Engineer: This site poses the problem of covering a greasy helical surface while accommodating the charged side chains around it. The target is a TerB family tellurite resistance protein from Cohaesibacter, possibly just one domain.

Target sequence: MGLFSALDRSNINIDFRDDMHAKATLITAMSALDGEISKDEIDIAPIVKALCVGLDNTDQAKDHFKSLRETYSTPEIIAAAFSYIEPEAHRTVFFAACMVTMADGFVDFDEQEALFDMATLSPALSDDIASQIVGVAGMLIKEKKHQQQKQA

Starting minibinder, 88 residues: NVSIEDFKEEYEEIIEEYDDDDDNDFVKVLAAGIKFIKKNKKKASEEEMEEVIDEALEYVEENLDIEPEEIEIMKEALKFFIKLLYNQ

Predicted structure:
């Protein structure tokens, strides 16, 4: 059973201020899910910032995430934020989530499985569309890693 | 020389390659941009490539049913990729 699809969401009662707040909370939670490498996340920060234009960046989302973690797991917070966000934004949110999850250049089966499982929460993310988004995010991250090796 | 016409040609190839009925223009434009930049790096300076990509995204915004948020994310993703290829 997948990390998100196994959740019992009937008891999740999380409020968001607006779509931008939910997007920033989701991305904060995604970065906390893998628990790693802030330097690589800095490299992709402009992409994440473009997703959340008009918000006080991450401070409000970090405080909100920390408060929510007193009651909810990180996957529960991600699922709630994703469900709050309008489906028209799900593809860009999913792309940003892929970039954050894959930012260290390490792509393992558990990370990919979690991303595809997350995609099942959205009617805008068929298996084909989710696969395409993972693919383009992967092309960007693999090229980043390739260029870093040539500079070394 | 690189131009928006070279980008459009790449986009046409991506549309046929994906052979699907979904309206996932966001991903298709992004994939075309990545391939276009990679194919044409040797023909243009970093500044010239950024200018052509900006022009391509303006064309996309005017001619495809793409949200303003999608355009901004594409712009940042393609700028990221340009910097990677040109800064070595």
């Amino acid at each position: 059973m997948g990390l998100f699809s196994a959740l019992d969401r009937s008891n999740i009662n999380i409020d968001f201020r607006d779509d931008m707040h939910a997007k920033a909370t989701l991305i904060t939670a995604m970065s906390a899910l893998d628990g790693e490498i802030s330097k690589d996340e800095i490299d992709i920060a402009p992409i994440v910032k473009a997703l959340c234009v008009g918000l006080d960046n991450t401070d409000q989302a970090k405080d909100h995430f920390k408060s929510l973690r007193e009651t909810y797991s990180t996957p529960e917070i991600i699922a709630a934020a994703f469900s709050y966000i309008e489906p028209e934004a799900h593809r860009t949110v999913f792309f940003a989530a892929c970039m954050v999850t894959m930012a260290d250049g390490f792509v393992d089966f558990d990370e990919q499985e979690a991303l595809f499982d997350m995609a099942t929460l959205s009617p805008a993310l068929s298996d084909d569309i989710a696969s395409q988004i993972v693919g383009v995010a992967g092309m960007l991250i693999k090229e980043k890693k390739h260029q870093q090796q040539k500079q070394a | 020389n690189v131009s928006i016409e070279d980008f459009k040609e790449e986009y046409e190839e991506i549309i046929e390659e994906y052979d699907d009925d979904d309206d996932n223009d966001f991903v298709k434009v992004l994939a075309a941009g990545i391939k276009f930049i990679k194919k044409n790096k040797k023909k243009a300076s970093e500044e010239e490539m950024e200018e052509v990509i900006d022009e391509a995204l303006e064309y996309v915004e005017e001619n495809l049913d793409i949200e303003p948020e999608e355009i901004e994310i594409m712009k940042e993703a393609l700028k990221f990729f340009i910097k990677l290829l040109y800064n070595q």

Analyst: Every structure and binding outcome here is computed, not measured. The binder's second and fourth helices lie against target residues including Phe95, Val136 and Leu140. Substitutions are always in the binder, and the partners I name are the target's. The starting design is the first running best.

Engineer: Is combining Glu76 to Tyr, Phe80 to Val and Phe81 to Leu harmful or helpful?

Analyst: Probably harmful, by prediction. The fourth-helix phenylalanines cover the target's Leu140 and its neighbours. In the candidate's different pose, Val80 meets Val136, Leu81 only grazes the target, and Tyr76 leaves Pro46 and Ile47 for Met139. Losing aromatic bulk may unseat the helix.

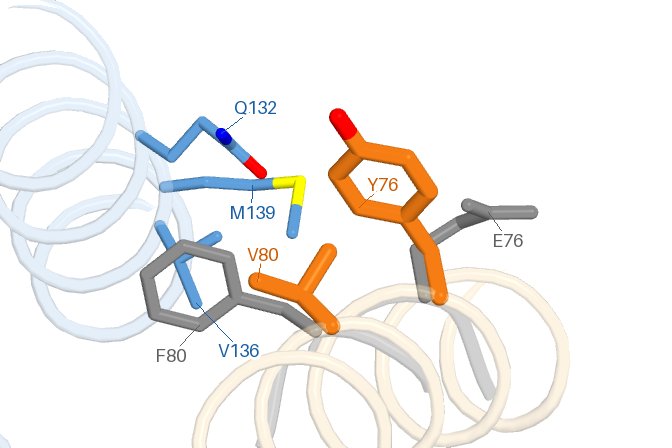
Phe80 to Val and Glu76 to Tyr near target Val136 and Met139, with the old binder overlaid on the new pose, old side chains gray, new ones orange and target residues blue. Dashes in these pictures mark polar contacts in a single prediction; the text follows the consensus of the predictions, so the two can differ.

Engineer: Does binding survive Phe26 to Val, Val27 to Leu and Leu85 to Ile intact?

Analyst: No, predicted binding weakens sharply, and no reliable pose emerges. The originals touch the target's Phe95, Val136 and Glu143, respectively, among others. Removing the ring from Phe95 could matter, but there are no new contacts to judge by.

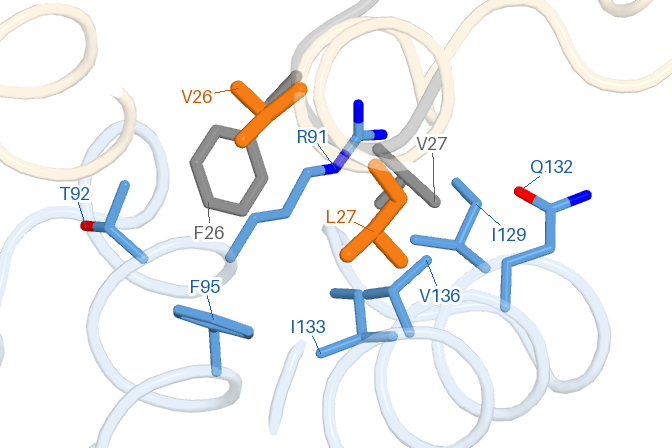
Val27 to Leu and Phe26 to Val, overlaid on the earlier pose near target Phe95 and Ile133.

Engineer: Would Asn24 to Gln, Leu84 to Asp and Gln88 to Asn disrupt binding?

Analyst: Yes, severely, in the prediction. The binder docks differently, losing Asn24's hydrogen bond to the target's Gln132. Position 84 trades packing on Lys144 for a salt bridge with Arg91, which Asn88 also touches. A new charge pair need not mean a better complex.

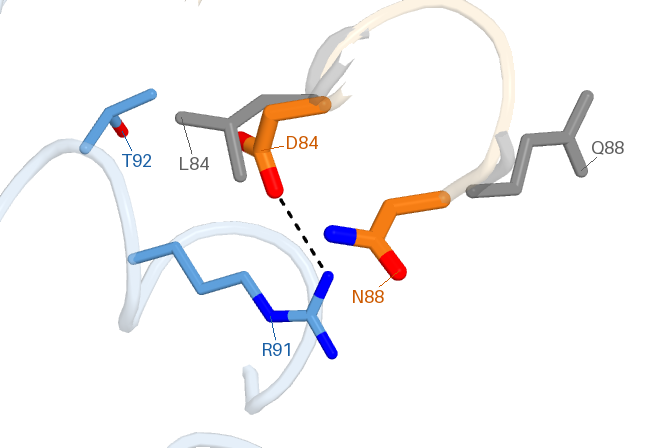
Leu84 to Asp and Gln88 to Asn near target Arg91, with the old binder overlaid on the new pose.

Engineer: Would Tyr18 to Ser and Asn87 to Gln tighten or loosen the grip?

Analyst: Loosen it greatly, as modelled. First-helix Tyr18 rests on the target's Gln132, whereas serine finds no lasting partner in an altered pose. Position 87 is marginal either way, so the missing ring seems the likelier cause.

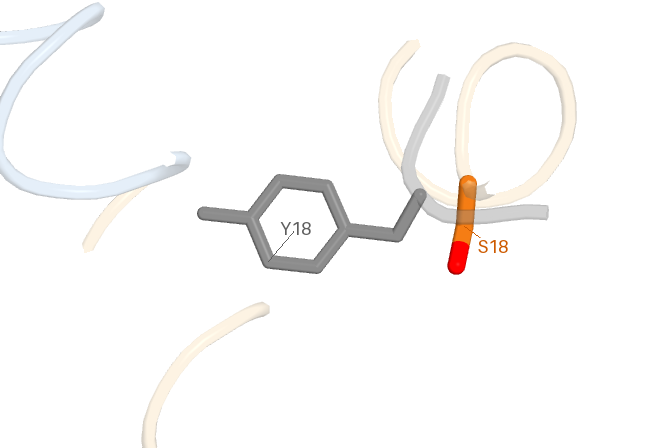
Tyr18 to Ser, with the old binder overlaid on the new pose and no target residue close enough to draw.

Engineer: Is binding impaired by Leu30 to Phe, Phe80 to His, Asn87 to Thr and Gln88 to Tyr?

Analyst: Yes, predicted binding is impaired. The pose changes: position 30 leaves the target's Phe95 and Val136 for Ile47 and Leu140, His80 moves to Val136, and the tail lies by Arg91. Smaller, more polar histidine may fill phenylalanine's place poorly.

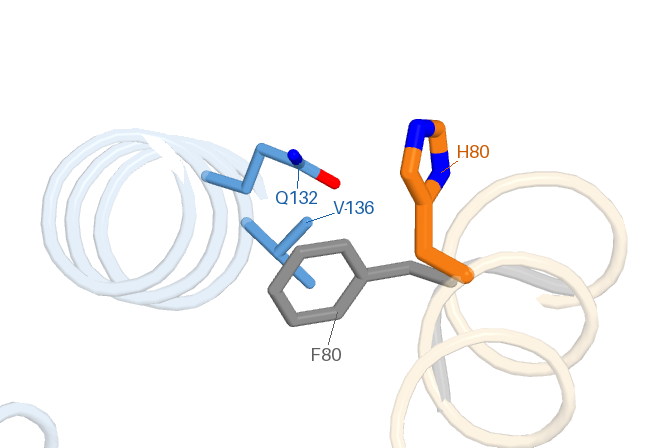
Phe80 to His near target Gln132 and Val136, with the old binder overlaid on the new pose.

Engineer: Are Asn24 to Lys, Ile73 to Val and Phe80 to Trp harmful or helpful?

Analyst: Helpful, the prediction suggests, and this becomes the running best. Trp80 keeps phenylalanine's partners, adds the target's Ile47 and hydrogen-bonds to Asp43's backbone. Val73 gives up Leu51, and Lys24 loses the bond to Gln132. Tryptophan's broad ring and NH donor plausibly compensate, though no candidate isolates it.

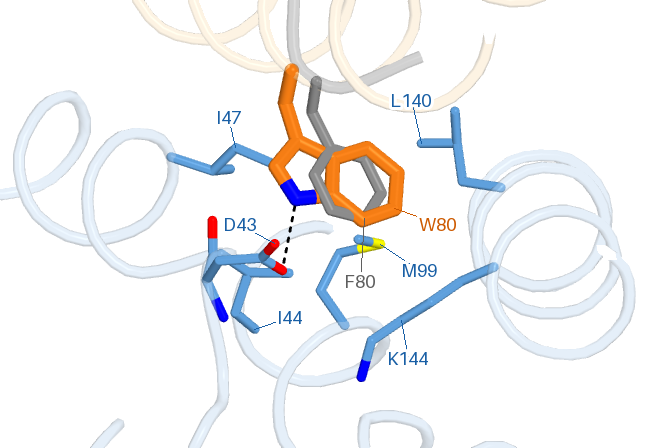
Phe80 to Trp among target Asp43, Ile44, Ile47, Leu140 and Lys144.

Engineer: Does binding survive Lys35 to Met and Leu85 to His intact?

Analyst: No, it is expected to weaken greatly. Second-helix position 35 loses the target's Met139, His85 hydrogen-bonds to Glu143 where leucine packed, and the pose shifts. The polar bond apparently cannot repay the lost packing.

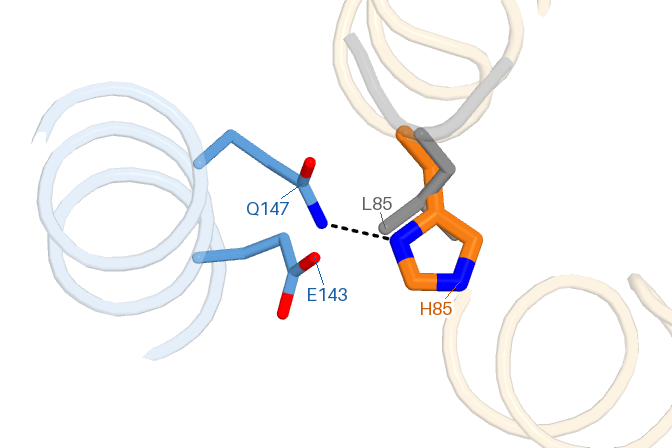
Leu85 to His beside target Glu143 and Gln147.

Engineer: Would Asp20 to Asn, Lys38 to Met, Glu72 to Ser and Gln88 to Glu disrupt binding?

Analyst: Yes, modelled binding suffers. Asn20 gains a hydrogen bond to the target's Gln132, but neutral Met38 cannot keep lysine's salt bridge with Glu143, a plausible cost. Position 88 loosens from Gln147, and position 72 stays marginal.

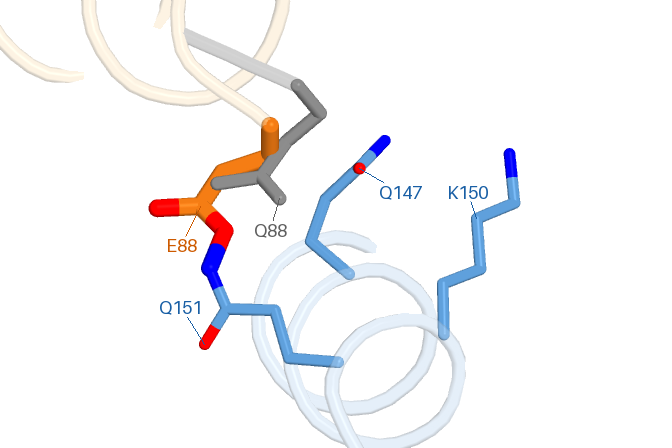
Gln88 to Glu near target Gln147, Lys150 and Gln151.

Engineer: Would Phe26 to Tyr, Glu67 to Tyr and Glu70 to Asp tighten or loosen the grip?

Analyst: Loosen it drastically, by prediction, leaving no dependable pose. The binder's Phe26 and Glu70 both lean on the target's Thr92, while Glu67 is peripheral. An added hydroxyl or a shortened acid may fit badly there, but that is conjecture.

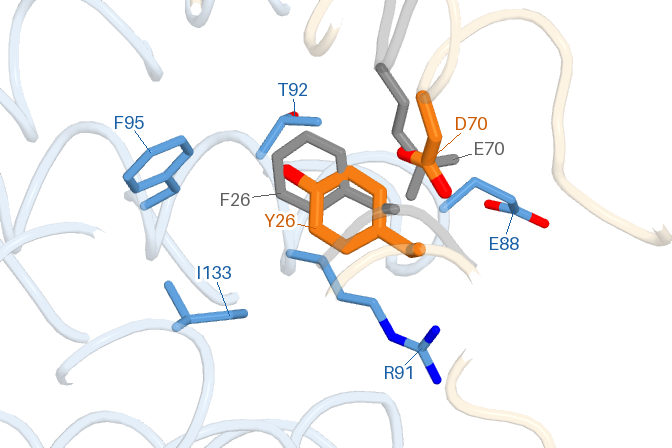
Phe26 to Tyr and Glu70 to Asp near target Arg91, Thr92 and Phe95.

Engineer: Is binding impaired by Asp22 to Ser, Val27 to Phe, Glu76 to Asn and Leu84 to Arg?

Analyst: Yes, heavily, as computed. Phe27 reaches the target's Arg91, which the binder's Phe26 loses, suggesting crowding. Asn76 drops Pro46 and Ile47. Arg84 swaps packing on Glu143, Lys144 and Gln147 for a hydrogen bond to Leu140's backbone. Position 22 has no stable partner either way.

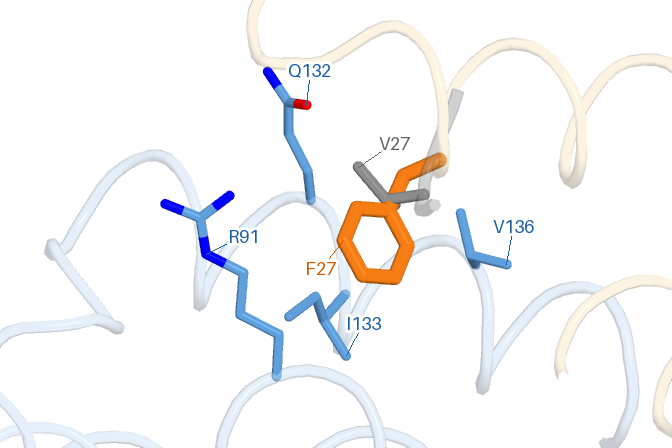
Val27 to Phe among target Arg91, Gln132, Ile133 and Val136.

Engineer: Are Glu67 to Asp, Glu72 to Lys, Leu84 to Glu and Gln88 to Lys harmful or helpful?

Analyst: Very harmful, the prediction indicates. Glu84 only brushes the target's Lys144 despite their opposite charges, so leucine's nonpolar surface seems more useful. Lys88 gains a backbone hydrogen bond with Gln151, while positions 67 and 72 remain at the fringe.

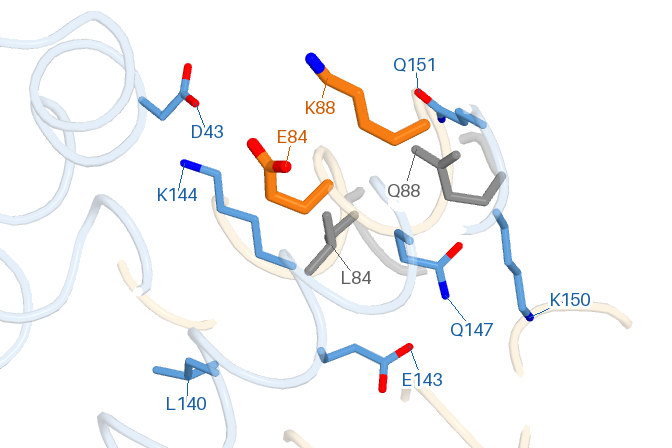
Leu84 to Glu and Gln88 to Lys near target Lys144, Gln147 and Gln151.

Engineer: Does binding survive Glu16 to Lys and Glu69 to Ile intact?

Analyst: Yes, and it is predicted to improve, so both carry forward. Fourth-helix position 69 gives up a salt bridge with the target's Lys23 and a hydrogen bond to Thr92, packing on Ala89 instead. This may spare the cost of stripping water from a charge. Position 16 makes no lasting contact, though the binder's Tyr18 now hydrogen-bonds to Gln132 and its Lys24 pairs with Asp128.

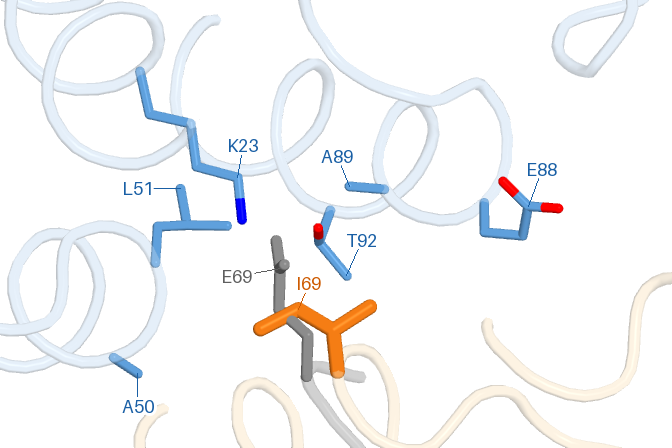
Glu69 to Ile near target Lys23, Ala89 and Thr92.

Engineer: Would Lys38 to Arg, Glu67 to Asp and Leu85 to Glu disrupt binding?

Analyst: Yes, badly, as modelled. Glu85 would put an acid against the target's Glu143, and repulsion may explain the changed pose. Arg38 abandons Glu143 and lands near the like-charged Lys23, while Asp67 pairs with Lys150.

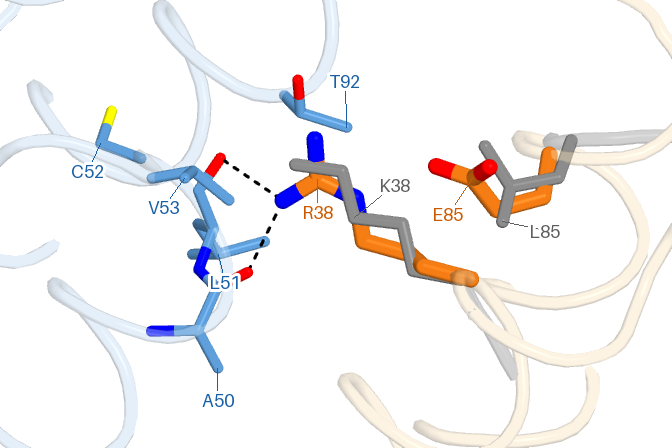
Lys38 to Arg and Leu85 to Glu near target Ala50, Leu51 and Thr92, with the old binder overlaid on the new pose.

Engineer: Would Val27 to Pro, Lys43 to Glu, Glu72 to Pro and Gln88 to Asn tighten or loosen the grip?

Analyst: Tighten it, by prediction, giving a new running best. Pro27 leaves the target's Val136 but keeps Gln132 and adds Ile129 and Ile133, and the binder's Phe26 also reaches Ile133. Compact, rigid proline may suit this early turn of the second helix. The other substitutions make little or no contact, yet could contribute through folding or charge.

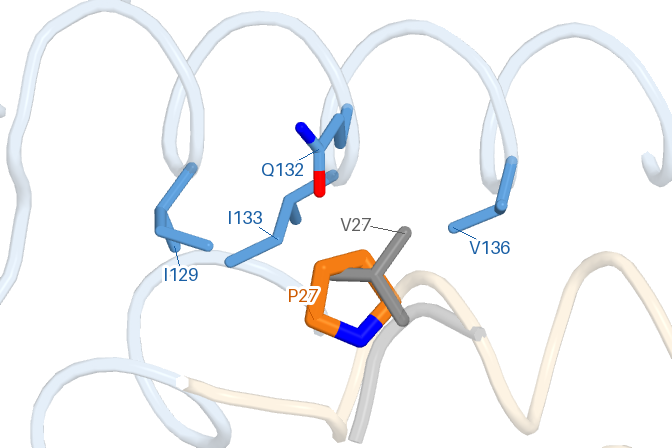
Val27 to Pro beside target Ile129, Gln132, Ile133 and Val136.

Engineer: Is binding impaired by Lys28 to Glu, Ile69 to Val, Val73 to Thr and Glu76 to Arg?

Analyst: Yes, steeply, in the prediction. The binder reorients, and position 28 loses its hydrogen bond to the target's Gln132. Val69 and Arg76 hardly engage, and position 73 leaves Ala50, Thr92 and Phe95 for Glu143. Threonine has valine's shape, but its hydroxyl may be unwelcome in that largely nonpolar spot.

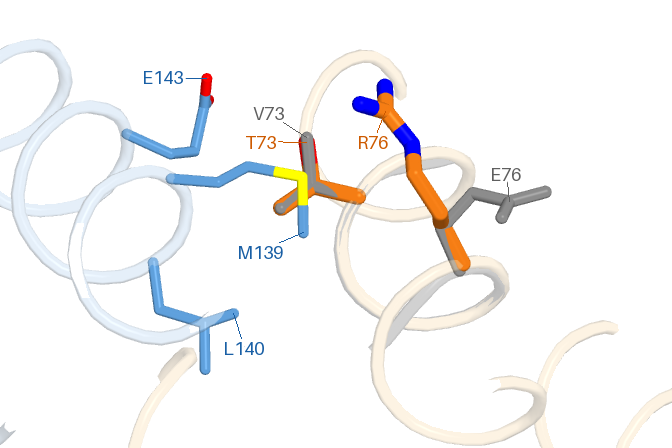
Val73 to Thr and Glu76 to Arg near target Met139 and Glu143, with the old binder overlaid on the new pose.

Engineer: Are Ala31 to Leu, Glu76 to Leu and Leu85 to Ala harmful or helpful?

Analyst: Decidedly harmful, as computed. Leu31 packs on the target's Met139, and Leu76 adds Ile47 and Phe95. However, Ala85 loses Glu143, the binder's Lys35 loses Met139, and its Glu70 no longer pairs with Arg91. The added greasy contacts apparently fail to offset those losses.

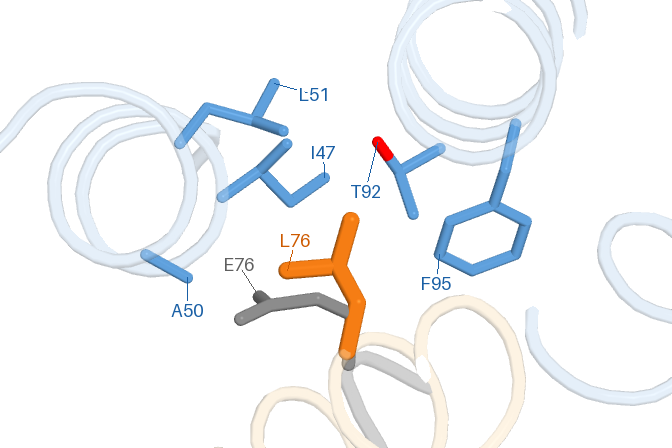
Glu76 to Leu near target Ile47, Ala50 and Phe95, with the old binder overlaid on the new pose.

Engineer: Does binding survive Lys24 to Arg, Lys28 to Met, Val73 to Asp and Glu76 to Ala intact?

Analyst: No, predicted binding falls a long way. Arg24 pairs with the target's Asp128 and Ala76 keeps Ala50, but Met28 cannot hold the bond to Gln132. Asp73 hydrogen-bonds to Thr92 and leaves Phe95; burying its charge is probably costly.

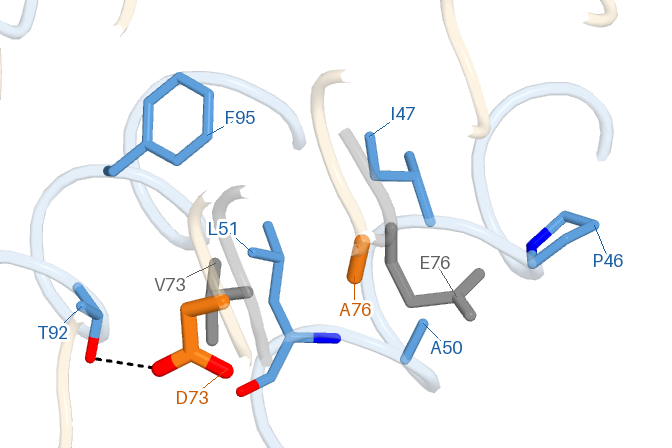
Val73 to Asp and Glu76 to Ala near target Ala50, Leu51, Thr92 and Phe95.

Engineer: Would Pro27 to Tyr, Trp80 to His and Leu84 to Asp disrupt binding?

Analyst: Yes, profoundly, as modelled. Tyr27 keeps proline's partners. His80 retains the bond to the target's Asp43 backbone but loses Ile44, Ile47, Leu140 and Lys144, and Asp84 scarcely reaches the surface. That hydrogen bond seems insufficient without the surrounding packing.

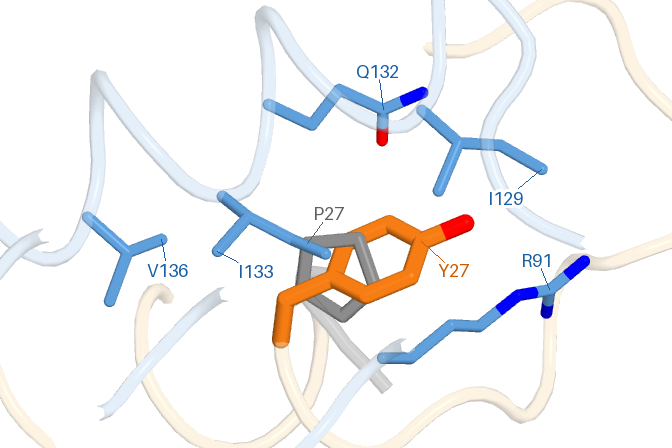
Pro27 to Tyr beside target Ile129, Gln132 and Ile133.

Engineer: Which design comes out best overall?

Analyst: The candidate that introduces Pro27. It has a confidently modelled interface and is predicted to bind far better than the start. Its accumulated substitutions are Lys16, Lys24, Pro27, Glu43, Ile69, Pro72, Val73, Trp80 and Asn88.

Final sequence: NVSIEDFKEEYEEIIKEYDDDDDKDFPKVLAAGIKFIKKNKKEASEEEMEEVIDEALEYVEENLDIEPIEIPVMKEALKWFIKLLYNN

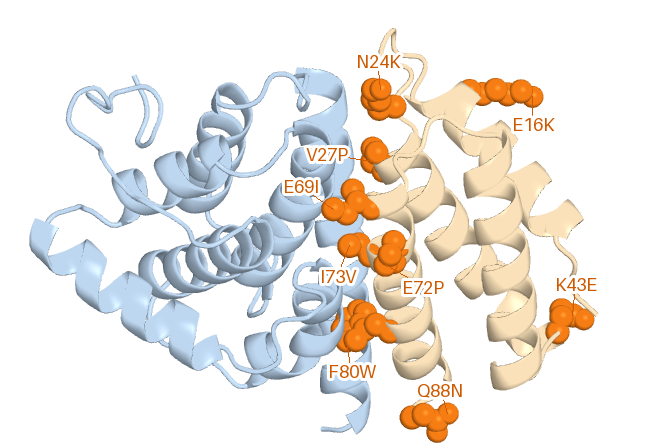
The whole final complex, with the target pale blue, the binder pale orange and side chains differing from the start as orange spheres.

Engineer: What does this target want from a binder?

Analyst: The predictions favor a nonpolar core spanning two helices. On the second, that means Phe26 and Leu30 against the target's Phe95, compact Pro27 by Ile129 and Ile133, and Ile34 on Met139 and Leu140. On the fourth, it means aliphatic Ile69 and Val73, large aromatic Trp80 between the target's Ile44 and Leu140, Phe81 alongside, and leucines at 84 and 85. Around the rim, they favor keeping the binder's Tyr18 and Lys28 by Gln132, Lys38 paired with Glu143, and Glu70 with Arg91.

They disfavor more bulk at 27, smaller side chains at 80, and polar or charged ones at 73, 84 and 85. Every replacement of binder Phe26 or Glu76 also comes in a weaker candidate. Since substitutions always arrive in groups, these preferences remain inferences.